# Fitting a helical minibinder to a sulfur carrier protein

A phenylalanine ring stands on a strand of our target, the molybdopterin synthase sulfur carrier subunit from Chloroflexota, amid a mix of nonpolar, polar and charged neighbours. What should a binder offer such a surface?

Target sequence: MKVKIVLFAGLRQAAGFKQRDLALPEGATVGDLLAQLADEGAGWLQRTFYIAVNQEYAGRDAVLHDGDEVAFLPPVSGGMERGSGG

Starting binder, 94 residues: SNDAVDDVFDDVIAEASGDALAQIAILKIKQRLLSGGVDKSVEKFYEKLSSKSVRQKLLNGLDELIANDKSPKVRRNARKLKRDLEIAEKRLNQ

The predicted pose of the binder on its target:
Amino acid sequence: MKVKIVLFAGLRQAAGFKQRDLALPEGATVGDLLAQLADEGAGWLQRTFYIAVNQEYAGRDAVLHDGDEVAFLPPVSGGMERGSGG
Amino acid sequence: SNDAVDDVFDDVIAEASGDALAQIAILKIKQRLLSGGVDKSVEKFYEKLSSKSVRQKLLNGLDELIANDKSPKVRRNARKLKRDLEIAEKRLNQ
């Protein structure tokens, strides 16, 4: 199956892309998506974020389906905005 | 390519930092713009944007798309969306 990853704010700058398709095994969860990105060396995962799947909050156990949009969003509460690219 | 739409909504999401309810509503509005399924639900989503600066950044971003986006479909959808959101904005200011 394939999902679309969408990045916002400082995550776009750290990653160097706005959005990307990602192939996952059928039945994969948000946790599995994060693990696969980590295996690819996605250093931007070190930043703080929360996840929305199809415009709704999602935890790591949420099951993903083909065509899902996975948005990585800035944290709810924060201090000063961090600089570009980390 | 939806690069201009993505940039507008990234700016609006950033303006809404610290307000997850608003950021989710902004994502829902973006989805309606891209799908062309702009309907009355966008007014409900807009009304969840309690910050005037967030609402103004969204409306200004739509003006940018209407004036400058290369896709006629995006310009048309942005005009529809802006019309509906201005109705919602008038309600918020009553």
């Amino acid at each position: 199956m394939k999902v679309k990853i969408v990045l916002f704010a400082g995550l776009r700058q750290a990653a160097g892309f706005k959005q990307r398709d990602l192939a996952l095994p059928e039945g994969a969860t948000v946790g599995d998506l994060l693990a696969q990105l980590a295996d690819e060396g996605a250093g931007w995962l070190q930043r703080t974020f929360y996840i929305a799947v199809n415009q709704e909050y999602a935890g790591r156990d949420a099951v993903l389906h083909d065509g899902d949009e996975v948005a990585f969003l800035p944290p709810v509460s924060g201090g000063m905005e961090r600089g570009s690219g980390g | 390519s939806n690069d201009a739409v993505d940039d507008v909504f990234d700016d609006v999401i950033a303006e809404a930092s610290g307000d997850a309810l608003a950021q989710i509503a902004i994502l829902k509005i973006k989805q309606r713009l891209l799908s062309g399924g702009v309907d009355k639900s966008v007014e409900k989503f807009y009304e969840k944007l309690s910050s005037k600066s967030v609402r103004q950044k969204l409306l200004n971003g739509l003006d940018e798309l209407i004036a400058n986006d290369k896709s006629p479909k995006v310009r048309r959808n942005a005009r529809k969306l802006k019309r509906d959101l201005e109705i919602a904005e008038k309600r918020l200011n009553q």

Nothing here is measured: the structures are computed, and each change in binding reflects how a prediction model rates that variant's interface. Every variant is built from, and compared with, the best design so far, called the current lead.

## Asp6 to Gln and Asp10 to Tyr

Is there any benefit from Asp6 to Gln with Asp10 to Tyr? None: the pair is a large predicted liability. On the binder's first helix, Asp6 only grazes the target, while Asp10 rests on target Phe8, forms a salt bridge with Arg12 and hydrogen-bonds to the Ala9 backbone. The variant cannot be placed reliably. A bulky ring may not fit there, but we cannot apportion the blame.

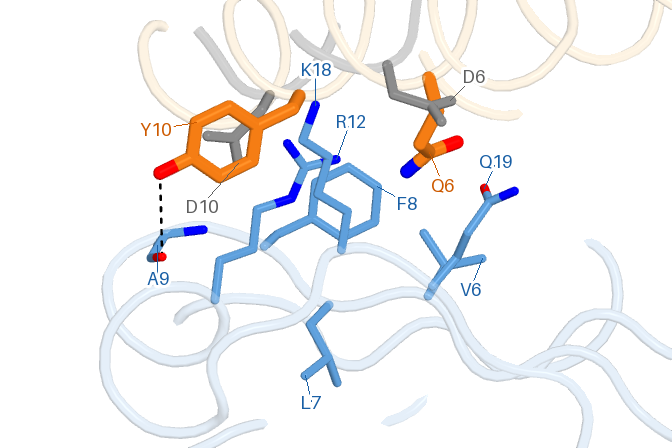
Asp6 to Gln and Asp10 to Tyr, with old side chains gray, new ones orange, and target residues including Phe8, Arg12 and Gln19 blue. Dashes in these pictures mark polar contacts in a single prediction; only those that persist from model to model count as bonds in the text.

## Gly18 to Leu and Gln23 to Val

Are Gly18 to Leu and Gln23 to Val likely to hurt? Yes, predicted binding falls sharply. The binder's loop residue Gly18 brushes target Pro75 and Val76, and its second-helix Gln23 hydrogen-bonds to target Tyr50. No dependable complex emerges, and either replacement could be responsible.

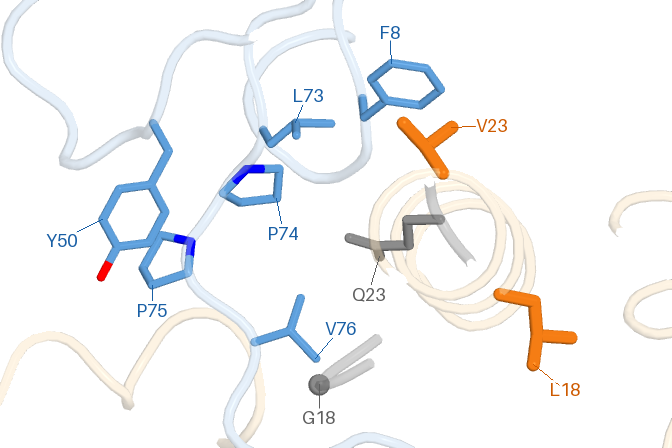
Gly18 to Leu and Gln23 to Val, with target Tyr50, Pro75 and Val76.

## Asp10 to Lys

What's the verdict on Asp10 to Lys? Unfavourable, with far weaker predicted binding and no trustworthy placement. Lysine puts a positive charge where aspartate pairs with target Arg12, so repulsion, extra length or both may be at work.

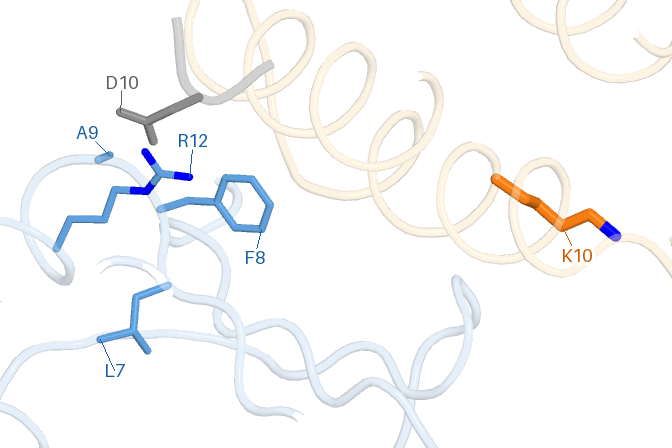
Asp10 to Lys, laid onto the earlier pose beside target Phe8, Ala9 and Arg12.

## Asp7 to Leu

Do we gain anything from Asp7 to Leu? No, the predicted loss is large. Asp7, on the binder's first helix, forms salt bridges with target Arg12 and Lys18. Leucine has no charge to offer either, which may be why the variant finds no settled position.

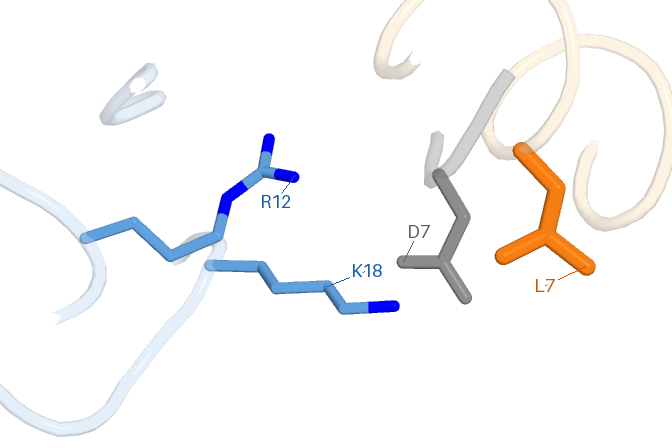
Asp7 to Leu, with target Arg12 and Lys18.

## Asp6 to Asn

Would you expect Asp6 to Asn to hurt? It does weaken predicted binding. Both side chains merely skim target Arg12 and Gln19, so the contacts do not explain the drop.

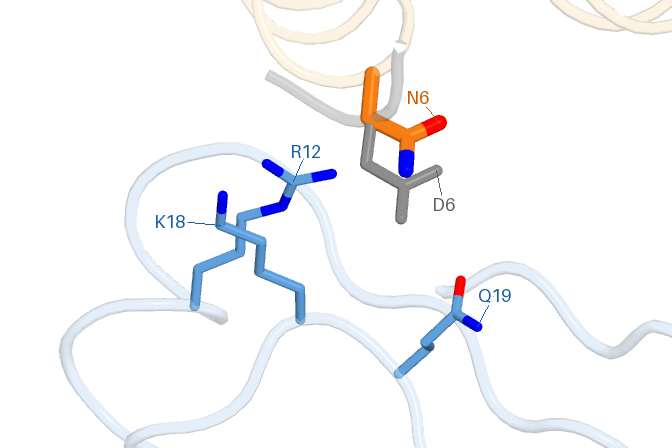
Asp6 to Asn, with target Arg12, Lys18 and Gln19.

## Leu27 to Asn

How should we judge Leu27 to Asn? Very unfavourable for predicted binding, with no reliable complex. From the binder's second helix, Leu27 nestles against target Phe8, Gln55 and Leu73. Asparagine is similar in size but polar, and probably suits this largely greasy patch poorly.

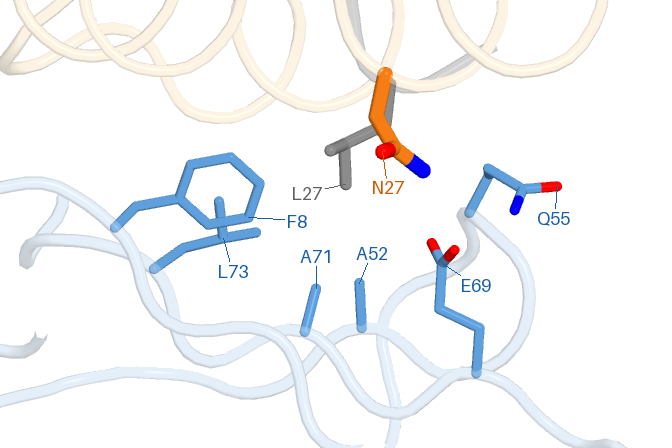
Leu27 to Asn, laid onto the earlier pose beside target Phe8, Gln55 and Leu73.

## Gln23 to Val

Any benefit from Gln23 to Val alone? None: it is a large predicted liability even with the binder's Gly18 intact. The placement is uncertain, but short, branched valine cannot make glutamine's hydrogen bond to target Tyr50 and may lack the reach to pack instead.

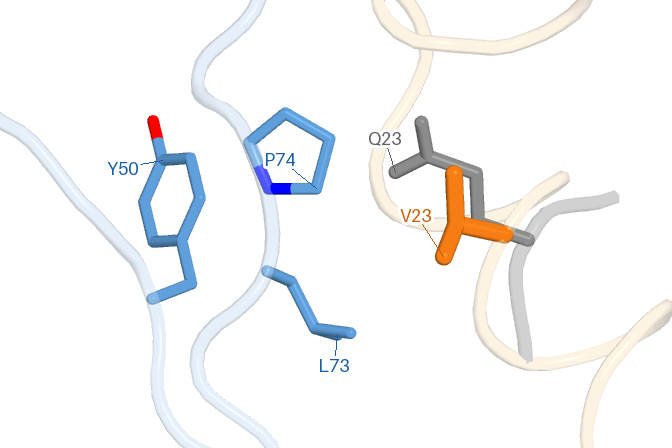
Gln23 to Val, with target Tyr50, Leu73 and Pro74.

## Asp3 to Pro and Ala20 to Met

Might Asp3 to Pro with Ala20 to Met harm the interaction? Yes, predicted binding weakens, and the arrangement becomes doubtful. In the current lead, Asp3 lightly touches target Lys18, and Ala20 sits against target Tyr50. Proline could disturb the first helix, or methionine could crowd the interface; we cannot separate them.

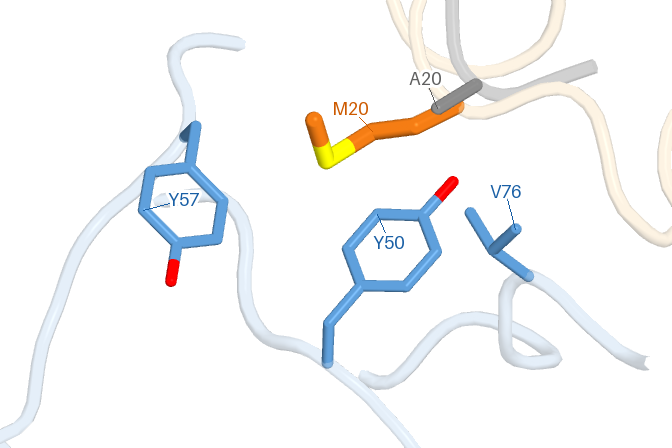
Ala20 to Met, with target Tyr50, Tyr57 and Val76.

## Asp10 to Ser

What's the verdict on Asp10 to Ser? Favourable: predicted binding improves, and this becomes the current lead. Serine keeps the hydrogen bond to the target's Ala9 backbone and trades the Arg12 salt bridge for a hydrogen bond, though it loses contact with Phe8.

Elsewhere, binder Gln23 meets target Pro74 and binder Ile24 meets target Glu56, while binder Ala20 leaves target Tyr50. A smaller polar side chain may let both helices settle differently. Notice that a salt bridge can be dispensable.

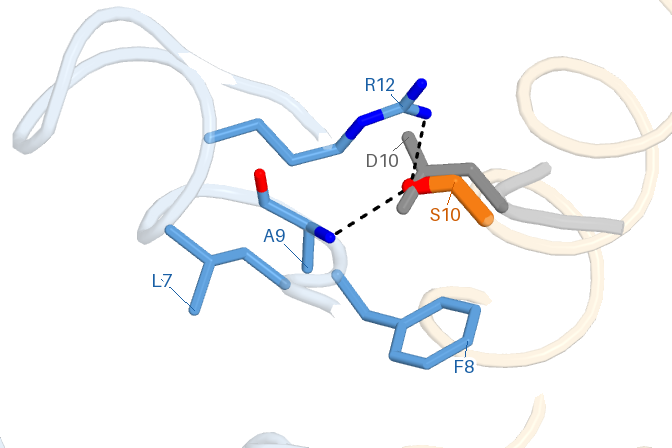
Asp10 to Ser, with target Phe8, Ala9 and Arg12.

## Ser10 to Tyr

Does Ser10 to Tyr bring any benefit? No, it carries a heavy predicted cost. Serine's hydrogen bonds to target Ala9 and Arg12 vanish, the binder sits differently, and tyrosine finds no lasting partner. Taken with lysine and aspartate, this suggests that space here is tight.

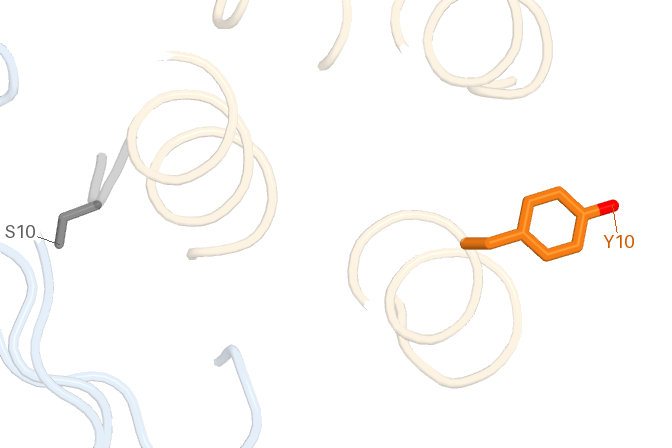
Ser10 to Tyr, with the old binder laid onto the new pose and no target residue close enough to draw.

## Lys28 to Arg

Is Lys28 to Arg likely to hurt? Yes, severely in the prediction, which yields no convincing complex. Lys28, on the binder's second helix, lies against target Gln55 and forms a salt bridge with Glu56. Arginine preserves the charge, so its longer reach or broader tip may be the difficulty.

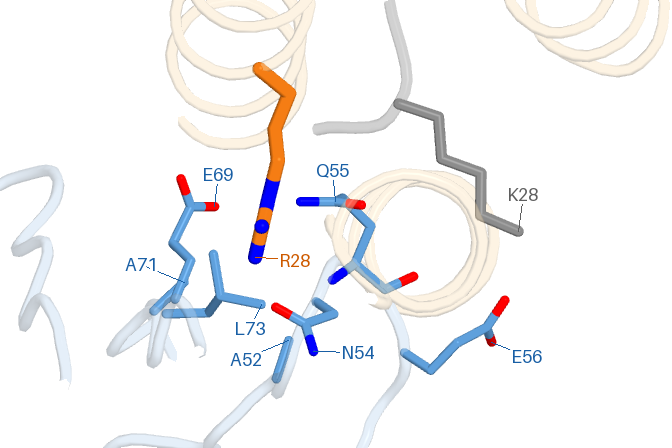
Lys28 to Arg, laid onto the earlier pose beside target Gln55 and Glu56.

## Asp6 to Asn alongside Ser10

How does Asp6 to Asn fare now that the binder carries Ser10? Favourably: predicted binding improves, and the replacement is kept. Position 6 retains a backbone hydrogen bond with target Arg12 and adds a hydrogen bond to Gln19. Binder Ser10 loses its hydrogen bond to target Arg12 but now touches Phe8, and binder Lys30 gains a salt bridge with target Glu69.

The same replacement has opposite effects in two backgrounds, perhaps because serine seats the helix where asparagine can reach a partner.

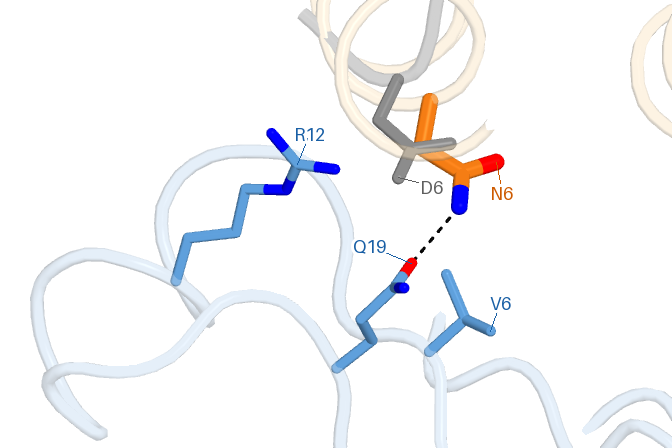
Asp6 to Asn, with target Val6, Arg12 and Gln19.

## Leu27 to Phe

Is anything gained from Leu27 to Phe? Nothing: predicted binding is far weaker, and the binder's position is unresolved. Phenylalanine is hydrophobic too, but its rigid ring may not fit leucine's space among target Phe8, Gln55 and Leu73.

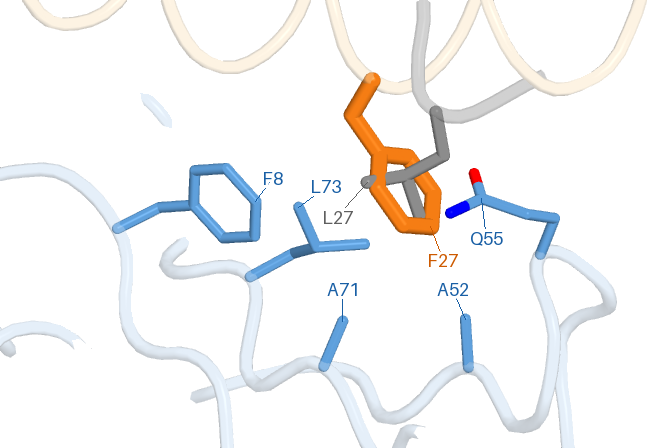
Leu27 to Phe, with target Phe8, Gln55 and Leu73.

## Ile13 to Arg

Should we expect harm from Ile13 to Arg? Yes, a large predicted loss, without a credible placement. Ile13, on the binder's first helix, covers target Phe8, Leu73 and Pro74. Arginine would probably bury a charge among side chains that cannot compensate for it.

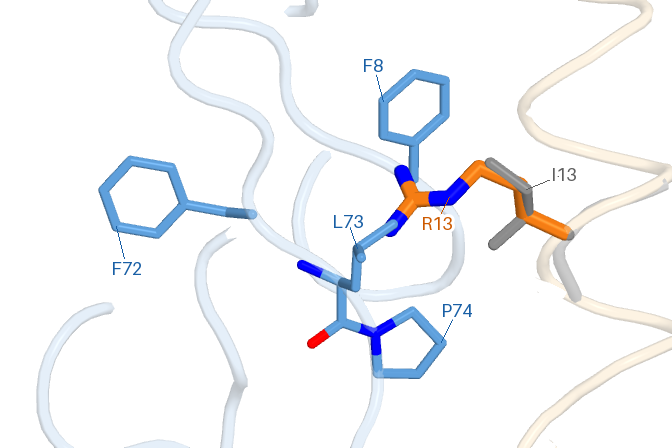
Ile13 to Arg, laid onto the earlier pose beside target Phe8, Leu73 and Pro74.

## Gln23 to Met and Ile24 to Leu

What's the verdict on Gln23 to Met with Ile24 to Leu? Favourable: modelled binding improves, and both enter the current lead. Where glutamine touches target Pro74, methionine spreads across Tyr50, Leu73 and Pro74. Leucine keeps isoleucine's contacts with target Gln55, Glu56 and Tyr57, and binder Ser17 now reaches target Pro74. Methionine's flexible, nonpolar chain is a plausible explanation, but this variant does not isolate it.

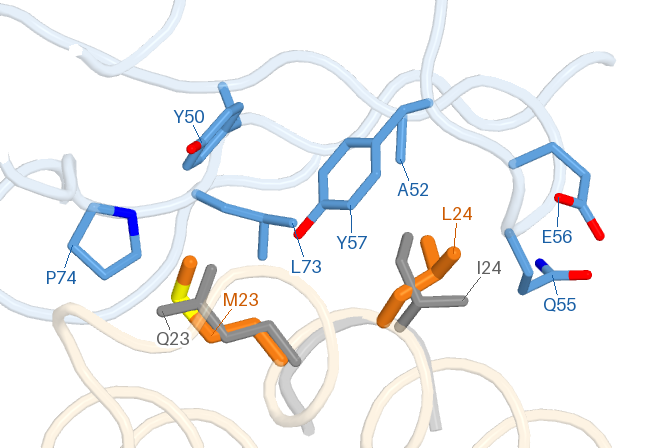
Gln23 to Met and Ile24 to Leu, with target Tyr50, Tyr57, Leu73 and Pro74.

## Lys28 to Leu

Any benefit from Lys28 to Leu? None: it is a major predicted liability. The salt bridge to target Glu56 disappears, and the binder takes a different position, with leucine against target Leu73 and Val76. Together with the arginine result, this suggests that both lysine's charge and its shape matter.

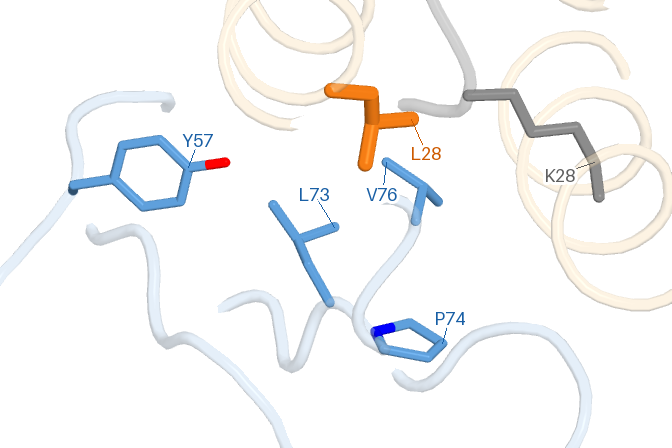
Lys28 to Leu, with the old binder laid onto the new pose beside target Leu73 and Val76.

## Leu24 to Ile and Lys30 to Arg

Will Leu24 to Ile with Lys30 to Arg hurt? No, the pair is predicted to help, and both are carried forward. The restored isoleucine touches the same target residues as leucine. On the same helix, arginine keeps the salt bridge to target Glu69 and also leans on Phe8, while binder Gln31 gains a hydrogen bond to target Gln55. Arginine's flat, charged tip can suit an acid beside a ring, though the credit belongs to the pair of replacements.

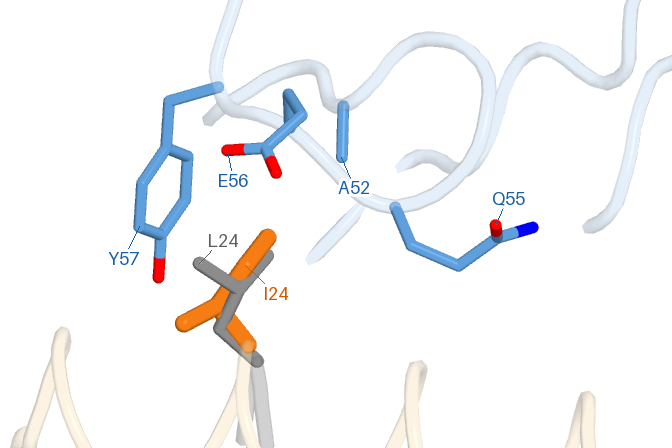
Leu24 to Ile, with target Gln55, Glu56 and Tyr57.

## Ile24 to Leu and Leu27 to Phe

What do we make of Ile24 to Leu with Leu27 to Phe? Unfavourable, with far weaker predicted binding. Binder position 24 loses target Gln55, and position 27 exchanges target Leu73 for Ala71. Binder Lys28 and Gln31 also lose their hydrogen bonds to target Gln55. The ring is the likelier cause, since it also fares badly as a single replacement.

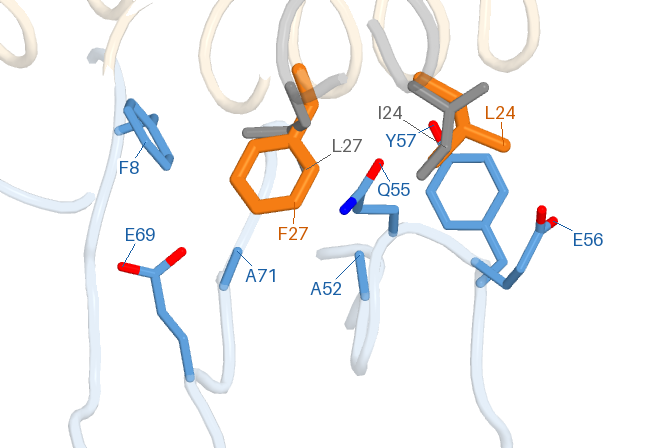
Ile24 to Leu and Leu27 to Phe, with target Phe8, Gln55, Tyr57 and Ala71.

## Lys57 to Ile

Does Lys57 to Ile offer any benefit? No, predicted binding drops steeply, and no dependable complex remains. Lys57, on the binder's fourth helix, has no consistent contact with the target, so the interface does not explain this result.

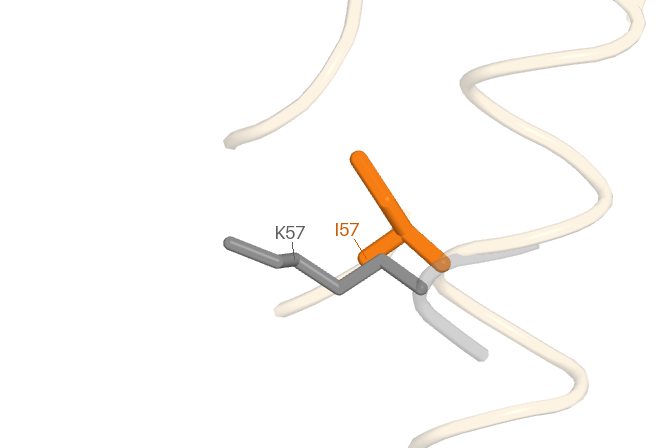
Lys57 to Ile, laid onto the earlier pose with no target residue close enough to draw.

## What does this target want?

The best design carries Asp6 to Asn, Asp10 to Ser, Gln23 to Met and Lys30 to Arg, with position 24 back at isoleucine. Its predicted binding is far better than the starting binder's, and its interface is confidently modelled.

Final sequence: SNDAVNDVFSDVIAEASGDALAMIAILKIRQRLLSGGVDKSVEKFYEKLSSKSVRQKLLNGLDELIANDKSPKVRRNARKLKRDLEIAEKRLNQ

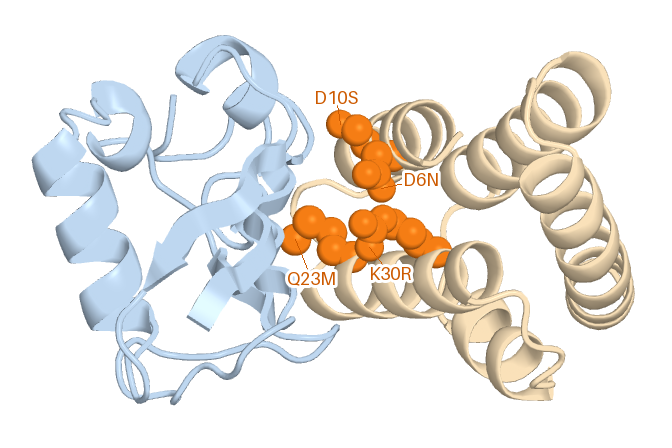
The final complex, with the target pale blue, the binder pale orange, and side chains that differ from the start as orange spheres.

The predictions favour a nonpolar centre: binder Ile13, Met23 and Leu27 cover the target's Phe8, Leu73 and Pro74 patch, while binder Ile24 lies along target Gln55 to Tyr57.

Around that centre they favour matched charges, with binder Asp7 facing target Arg12 and Lys18, binder Lys28 facing target Glu56, and binder Arg30 facing target Glu69. Hydrogen bonds complete the fit, running from the binder's small Ser10, its Asn6 and its Gln31 to the target's Ala9 backbone, Gln19 and Gln55, respectively. Asn6 helps only once Ser10 is present.

On the binder, the predictions disfavour bulk at position 10, arginine at 13, valine at 23, a polar or aromatic side chain at 27, leucine in place of the charge at 7 or 28, and isoleucine at 57. Even arginine for Lys28 is disfavoured, so match shape as carefully as charge.